# Reading an antibody interface on an archaeal DUF309 protein

The surface our antibody covered was mostly helical, with a short loop running between helices. It offered aromatic and aliphatic side chains at one end, polar groups along the loop, and a cluster of charges at the other end. It belonged to a DUF309 domain-containing protein from Archaea, and the binder was an antibody Fv.

The target sequence: MPQPKARELSQDEMNLLEEGLEEFDNGRYWHAHESWEDLWNSLKRRFAPPEEVLLVQGMIQTSALLLHYENKNHRGVTSQWEKLYPKLQDWGVAWGLDIATHLTAIETFAADVNLWSKDPRGHLFPRA

The starting binder: VH: QITLKESGPTLVKPTQTLTLTCTVSGFSLTHNDVHWIRQPPGKALEWLGVISAGGRTDYNAAFMSRLTITKDNSKNQVVLTMNNMDPVDTATYYCAREHEHFGALEYWGQGTLVTVSS VL: DIQMTQSPSSLSASVGDRVTITCKASQDIYRNLAWYQQKPGKAPKLLIYDASRRATGVPDRFSGSGYGTDFTFTISSLQPEDIATYFCQQSLFTTFTFGQGTKLEIK

Modelled complex:
Amino acid sequence: MPQPKARELSQDEMNLLEEGLEEFDNGRYWHAHESWEDLWNSLKRRFAPPEEVLLVQGMIQTSALLLHYENKNHRGVTSQWEKLYPKLQDWGVAWGLDIATHLTAIETFAADVNLWSKDPRGHLFPRA
Amino acid sequence: QITLKESGPTLVKPTQTLTLTCTVSGFSLTHNDVHWIRQPPGKALEWLGVISAGGRTDYNAAFMSRLTITKDNSKNQVVLTMNNMDPVDTATYYCAREHEHFGALEYWGQGTLVTVSS
Amino acid sequence: DIQMTQSPSSLSASVGDRVTITCKASQDIYRNLAWYQQKPGKAPKLLIYDASRRATGVPDRFSGSGYGTDFTFTISSLQPEDIATYFCQQSLFTTFTFGQGTKLEIK
Repeated sequence: MPQPKARELSQDEMNLLEEGLEEFDNGRYWHAHESWEDLWNSLKRRFAPPEEVLLVQGMIQTSALLLHYENKNHRGVTSQWEKLYPKLQDWGVAWGLDIATHLTAIETFAADVNLWSKDPRGHLFPRA
Repeated sequence: QITLKESGPTLVKPTQTLTLTCTVSGFSLTHNDVHWIRQPPGKALEWLGVISAGGRTDYNAAFMSRLTITKDNSKNQVVLTMNNMDPVDTATYYCAREHEHFGALEYWGQGTLVTVSS
Repeated sequence: DIQMTQSPSSLSASVGDRVTITCKASQDIYRNLAWYQQKPGKAPKLLIYDASRRATGVPDRFSGSGYGTDFTFTISSLQPEDIATYFCQQSLFTTFTFGQGTKLEIK
């Protein structure tokens, strides 16, 4: 299947995306989640394409997964993985971000929930 | 608008099987986890179990031998089945939707009182 | 299973008072804790999740804090409508566990 293509974000929406990326890359996953929730709500209000609304929620859920991982919450990690995977699995690149590589990295944390052997701070959100 | 509503019998005889249906609206069962909780009259909340977005179930160990949770995503229904009811199982039964990102029960049904007696 | 013990089991306070309820987990649950309000005859209402985050529409007077095993729920200035039973709930493993509840009354 062809990969979906994301449309341009408004300047305010791009600012929210980038605020969340900065927070994510600095390991502040709660704040990344808050910035991307604002982006998610903006997309919903303007009736953005459903796949883009789900893409943003999937990104939020990768941040929430890492919060649960840091808190050793097995169920939290597994629950977020189940929800985010179908939202992200068909994307390659969106808004300058390498969604496919990000998803692969998040999967390694989801697979590690009985060991807790990884450090989330080693994972930066990949750019395309 | 997100809603959950429990339905089923309000009186069950000892040893019988209880079946309760949670009908949901305003969200998708393929994206959200739904829990069952009960509360005996005047007592604390008691978590029974969960069915996840993906269909996995986890149960309170105290009930797992007689408890089954299933769902039908297309009918927006989550079903609790509890075998071998006893008068101590008399309680208000709730279904609740978990927060989309954290382990907290954000939306609750109004609850249904189930009385188990002869 | 993780046991959640609330203190006190009941309390009375005056309007305007600061009210504090505690919840102790039998093992480290990090921040995996929520607080609920339940008024008589009603379903519980989520107030606080992830130990300290207010749910949507919850007034600022309600707050939570804590990490590990010891958690605190605070009402900064008690209002008449806050008469209720309050429950904590942990979500660390595959099972959820509620505290036994704290009944709050107005003097």

Every structure here was a computed model, and every binding outcome a prediction drawn from such models, with nothing measured.

Binder residues carry HC for the heavy chain or LC for the light chain, numbered sequentially along each; residues without a chain label belong to the target. At each step, a script made one or more swaps in the best design so far, which we will call the reference.

## 1. HC N32→E

We began with HC N32→E, and predicted binding was essentially unchanged. In the first heavy-chain binding loop, CDR-H1, the asparagine had only grazed target K83, whereas glutamate formed a salt bridge with it. Nearby contacts shifted too, with HC E100 losing its hydrogen bond to target Q57, so gains and losses may have cancelled. The starting design remained the reference.

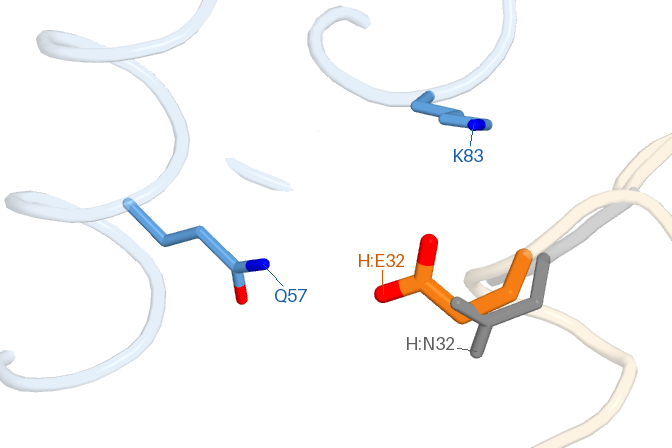
HC N32→E beside target Q57 and K83, with the old side chain in gray, the new one in orange and target residues in blue. Each close-up shows one of several predicted models, with close polar atoms joined by dashes; the discussion ignores those that don't recur across predictions.

## 2. HC D33→L

Next door, HC D33→L gave a large predicted loss. The aspartate had formed salt bridges with target R75 and K83 and a hydrogen bond with S79, despite lying near the acidic E82. With leucine, the binder could not be placed reliably. Leucine is roughly similar in shape but offers neither charge nor hydrogen bonding, which probably explained the loss. The aspartate stayed.

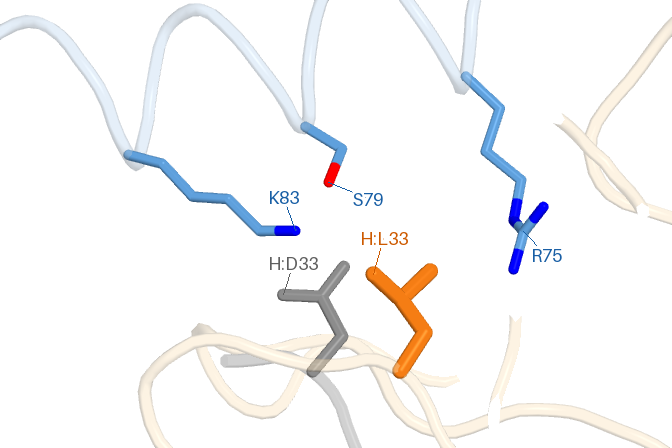
HC D33→L with target R75, S79 and K83.

## 3. LC F96→W

With LC F96→W, predicted binding was improved. The phenylalanine, in CDR-L3, had rested against target R75, yet the larger tryptophan hardly touched it. Elsewhere, LC R31 settled against target N71, while HC F102 lost contact with H68. Those contacts did not explain the gain. The tryptophan variant became the reference.

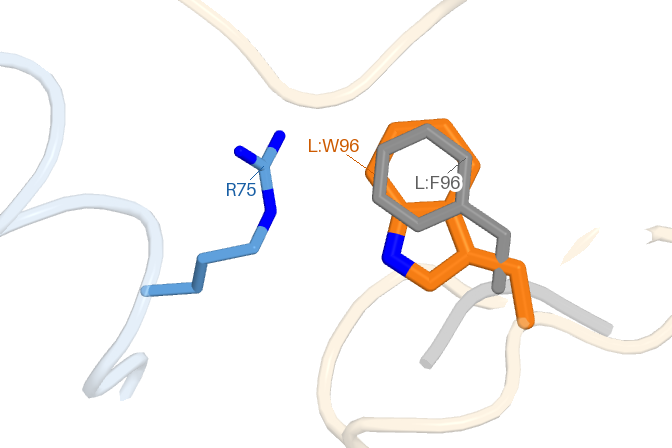
LC F96→W next to target R75.

## 4. HC D33→R

HC D33→R was expected to make a much weaker binder. The aspartate's links to target R75, S79 and K83 gave way to a model with no dependable binding arrangement. A long, positive side chain beside an arginine and a lysine would plausibly be repelled. But neutral leucine had also fared badly, so losing the aspartate may have been enough. The swap was dropped.

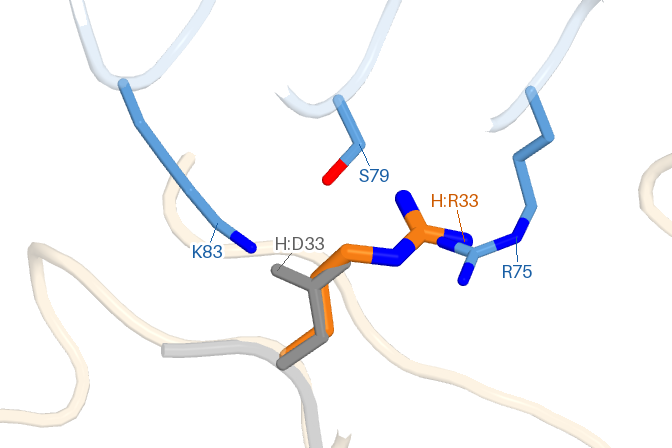
HC D33→R, laid onto the earlier design's pose, with target R75, S79 and K83.

## 5. LC L92→K

LC L92→K left predicted binding about where it was. In CDR-L3, leucine had lain against target N73; lysine instead lay along K72 and hydrogen-bonded to its backbone. This looked like an even trade between neighbouring parts of the target's loop, and the reference kept its leucine.

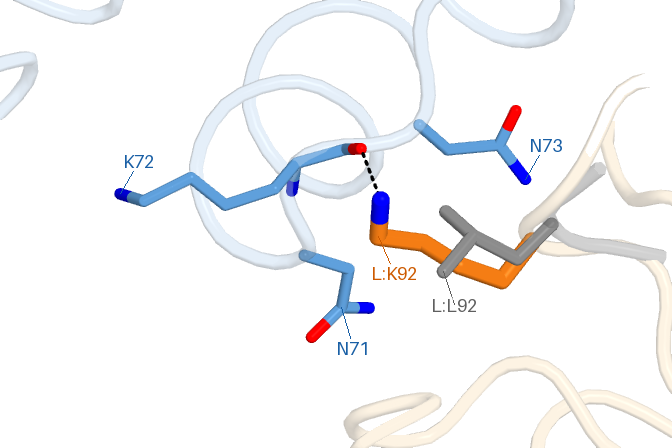
LC L92→K beside target N71, K72 and N73.

## 6. HC D33→K/S52→K/F102→L

The triple swap HC D33→K/S52→K/F102→L sharply reduced predicted binding. Beforehand, the aspartate had paired with target R75 and K83, the serine had hydrogen-bonded to E82, and the phenylalanine had leaned on L67. Afterwards, the complex was too uncertain for us to read its contacts. Losing HC D33 was a likely contributor, given the earlier single swaps, but the costs of the other changes could not be separated. None was kept.

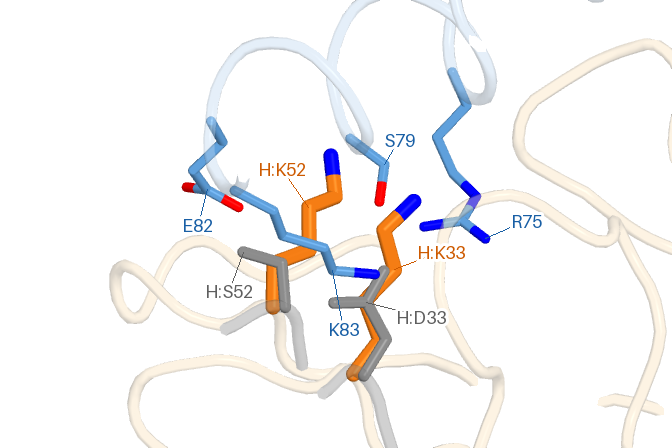
HC D33→K/S52→K, laid onto the earlier design's pose, with target R75, S79, E82 and K83.

## 7. HC H35→K/LC R31→L/LC W96→Q

Together, HC H35→K/LC R31→L/LC W96→Q produced a large predicted loss. Lysine put a positive charge near target R75, which histidine had only brushed. Leucine still touched target N71, but the backbone hydrogen bond there disappeared, while glutamine moved against R75. HC D33 also lost its bonds to R75 and S79. Repulsion may have disturbed that polar network, although no swap was tested alone. The reference stood.

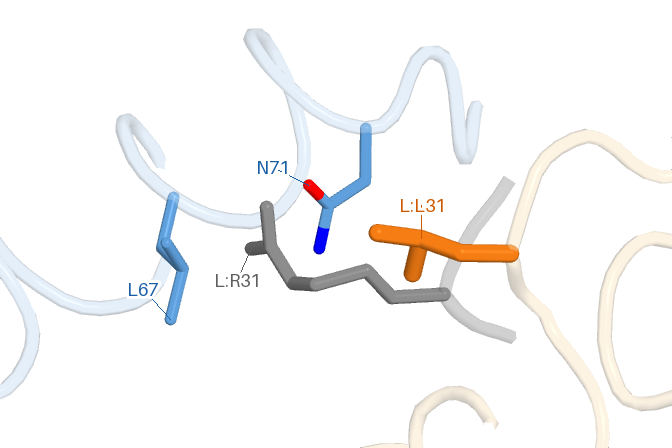
LC R31→L with target L67 and N71.

## 8. LC R53→Y

After LC R53→Y, there was no appreciable predicted gain or loss. Both side chains, projecting from CDR-L2, lay against target W30. Arginine and tyrosine can each present a flat face to a tryptophan ring, which may be why either served. Arginine was retained.

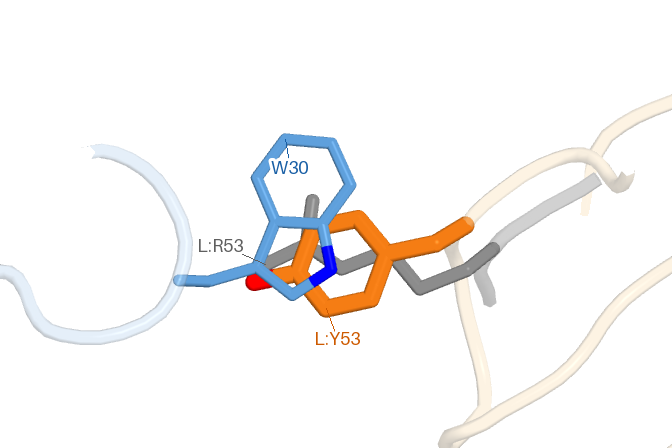
LC R53→Y beside target W30.

## 9. HC H101→Y

The HC H101→Y variant was expected to be a stronger binder. This CDR-H3 histidine had sat against target I60, Q61 and A64, with a hydrogen bond to E37 and a backbone hydrogen bond to H68. Tyrosine gave up the E37 bond, kept the rest, and added packing against target H33 and a backbone hydrogen bond to Q80. One reasonable reading was that this partly nonpolar site preferred a more hydrophobic occupant. Tyrosine was carried forward.

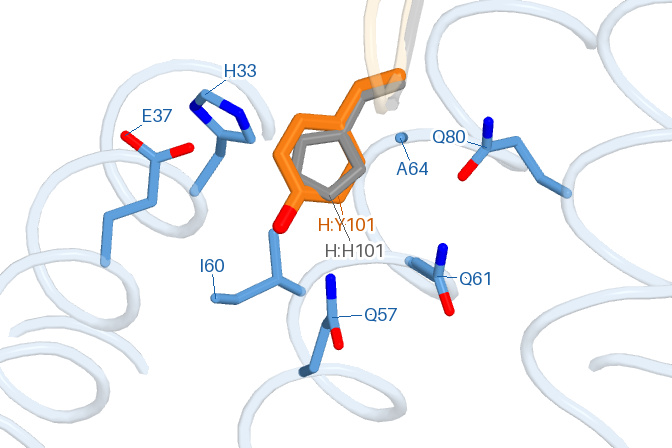
HC H101→Y among target H33, E37, Q57, I60, Q61, A64 and Q80.

## 10. LC R31→P/N32→I/Y49→F

With LC R31→P/N32→I/Y49→F, predicted binding was reduced. In CDR-L1, proline still touched target N71, and isoleucine touched N71 and N73, but their predecessors' hydrogen bonds to those residues were gone. So was the backbone bond from LC S91 to N73. The framework phenylalanine met target W30 much as tyrosine had. The likeliest inference was that the target's asparagines needed polar partners, though we could not blame a single swap. All were set aside.

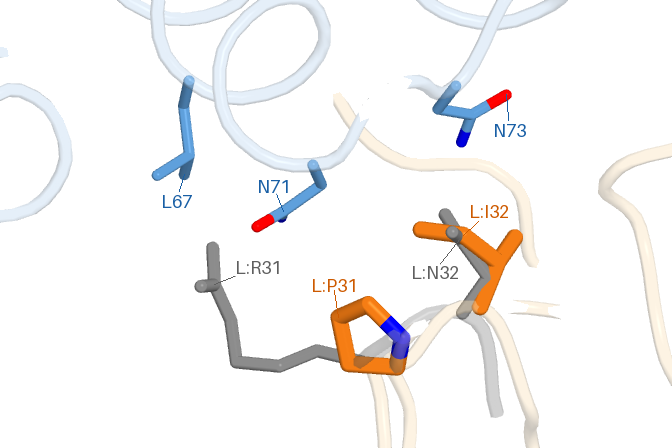
LC R31→P/N32→I with target L67, N71 and N73.

## 11. HC H31→E/G54→V/G103→A

HC H31→E/G54→V/G103→A brought a predicted gain. The histidine had scarcely reached target K83 and K87, whereas glutamate made a salt bridge with K87. In CDR-H2, valine replaced glycine's backbone hydrogen bond to target E82 with packing, and HC S52 also lost its bond to E82. In CDR-H3, alanine remained marginal, skimming target H68 and N73.

Charge pairing and added packing could both have helped, but the credit belonged to the set. All three swaps entered the reference.

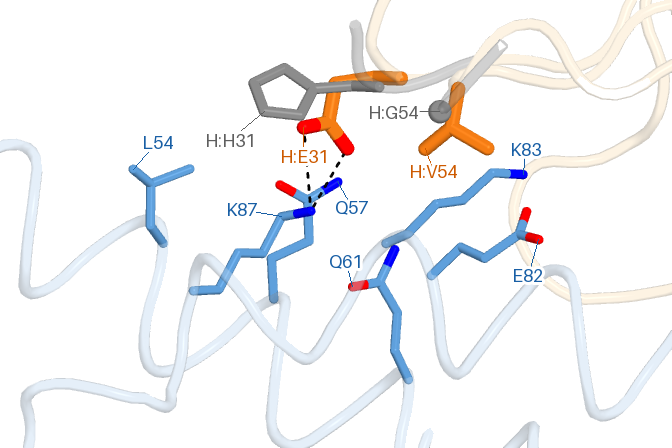
HC H31→E/G54→V with target residues including E82, K83 and K87.

## 12. HC A103→M

HC A103→M was expected to bind about as well as the reference. Where alanine had made only glancing contact, methionine reached across target H68, N73, R75 and G76. Notice that touching more of the target earned nothing here, perhaps because confining a flexible side chain has its own cost. Alanine stayed.

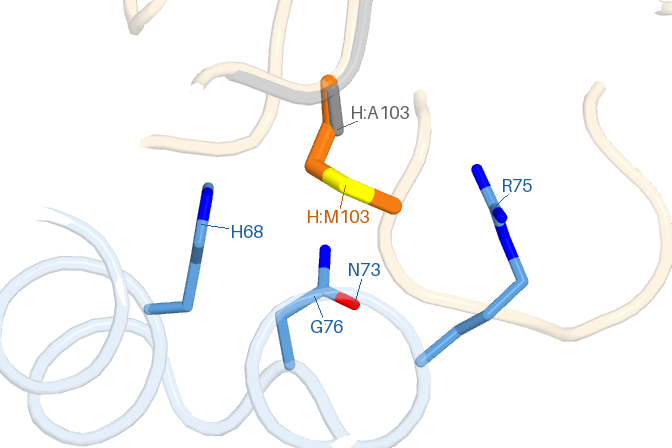
HC A103→M among target H68, N73, R75 and G76.

## 13. HC E100→S/LC R31→N/LC D50→H

The combination HC E100→S/LC R31→N/LC D50→H was expected to be a weaker binder. Serine removed a negative charge near target E37, and the position's backbone hydrogen bond moved from Q80 to H68. Asparagine, like the arginine before it, hydrogen-bonded to target N71. Histidine, however, exchanged the aspartate's bond to N71 for contact with L67. Losing the Q80 or N71 bond may have outweighed any relief from repulsion. The reference was left as it was.

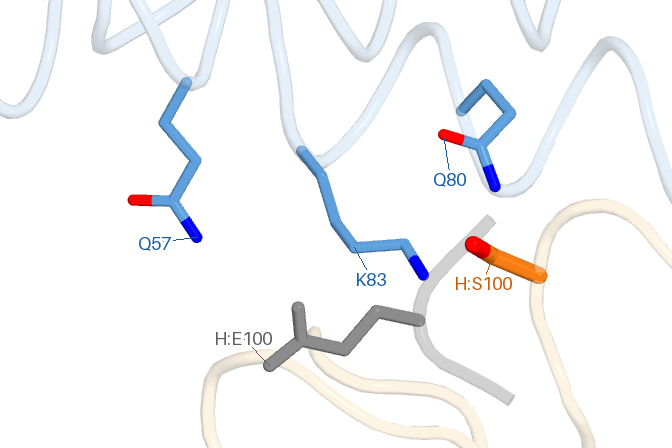
HC E100→S with target Q57, Q80 and K83.

## 14. HC V54→H

For HC V54→H, predicted binding held roughly level. Valine had rested on target E82; histidine touched both E82 and K83 and hydrogen-bonded to the E82 backbone. Meanwhile, neighbouring HC A53 lost its contact with K83, so the interactions may simply have been redistributed. Valine was kept.

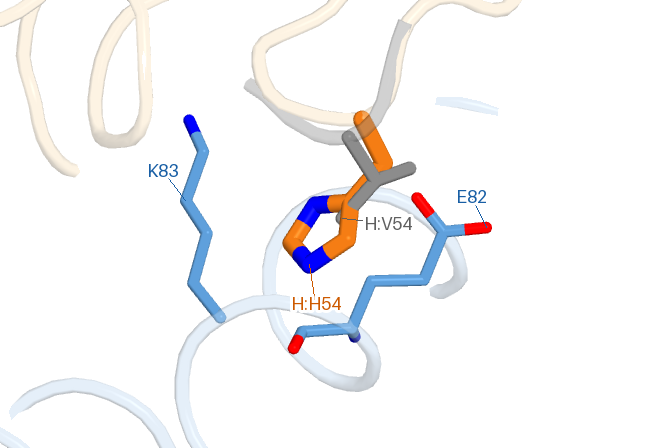
HC V54→H beside target E82 and K83.

## 15. HC E31→Q/HC N32→D/LC R31→N

HC E31→Q/HC N32→D/LC R31→N made little difference to predicted binding. Glutamine turned the salt bridge with target K87 into a hydrogen bond, and aspartate stayed at the fringe of K83. The light-chain asparagine touched N71 without the former backbone bond.

HC D33 and HC E98 also lost their salt bridges to target R75, while HC W47 and HC V50 closed against it and HC S52 regained its bond to E82. Individual salt bridges therefore seemed replaceable when other contacts formed. These swaps were not carried forward.

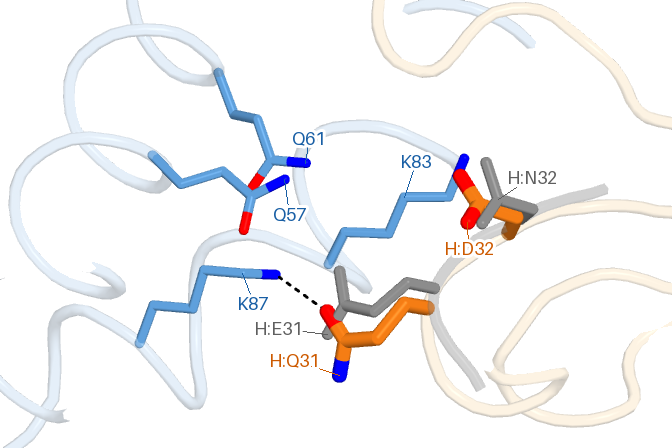
HC E31→Q/N32→D with target Q57, Q61, K83 and K87.

## 16. HC Y101→L

With HC Y101→L, predicted binding was effectively unchanged. Leucine reproduced tyrosine's packing against target H33, I60, Q61 and A64, along with the backbone hydrogen bonds to H68 and Q80. That suggested hydrophobic filling mattered more here than an aromatic ring or a hydroxyl. Tyrosine remained in the reference.

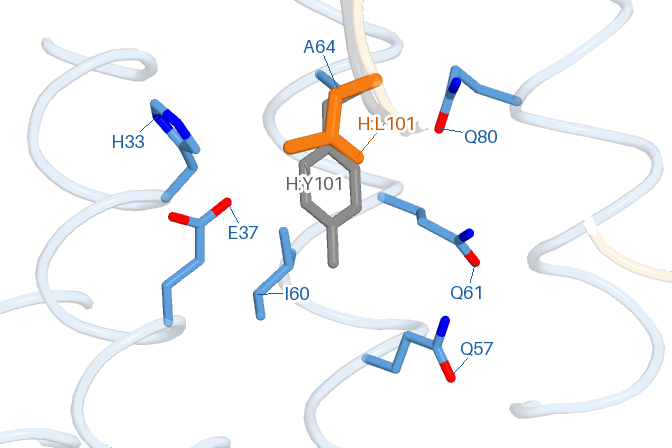
HC Y101→L among target H33, E37, Q57, I60, Q61, A64 and Q80.

## The overall design and the target's preferences

The best design was the reference established in step 11, carrying HC H31→E/G54→V/H101→Y/G103→A and LC F96→W. It showed a large predicted gain over the start, and its interface was modelled with confidence.

Its sequence: VH: QITLKESGPTLVKPTQTLTLTCTVSGFSLTENDVHWIRQPPGKALEWLGVISAVGRTDYNAAFMSRLTITKDNSKNQVVLTMNNMDPVDTATYYCAREHEYFAALEYWGQGTLVTVSS VL: DIQMTQSPSSLSASVGDRVTITCKASQDIYRNLAWYQQKPGKAPKLLIYDASRRATGVPDRFSGSGYGTDFTFTISSLQPEDIATYFCQQSLFTTWTFGQGTKLEIK

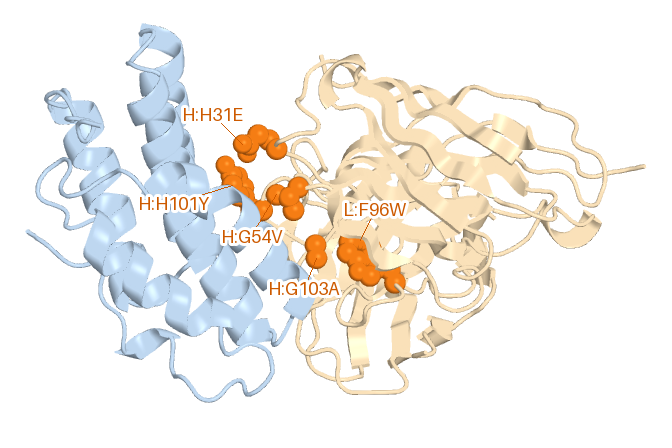
The whole final complex, with the target in pale blue, the binder in pale orange and the side chains that differ from the start as orange spheres.

So what did this target want? At its charged end, the predictions favored aspartate at HC 33, facing R75, S79 and K83, with HC E98 and HC R56 supplying further opposite charges for R75 and E82. Glutamate at HC 31 suited K87, although glutamine was tolerated in combination, and either valine or histidine served at HC 54.

At the more hydrophobic end, they favored tyrosine or leucine at HC 101, while HC F102 covered target W30, H33 and L67. Along the loop, they favored keeping hydrogen-bonding partners for N71 and N73, such as LC N32 and LC D50, though that evidence came from grouped swaps. Tryptophan was preferred to phenylalanine at LC 96, for reasons the contacts left open.

The predictions argued against a hydrophobic or basic residue at HC 33 and, less directly, against adding positive charge near target R75 or stripping polar groups from the light chain opposite the loop. Extra contact alone, as with methionine at HC 103, was not enough to improve predicted binding.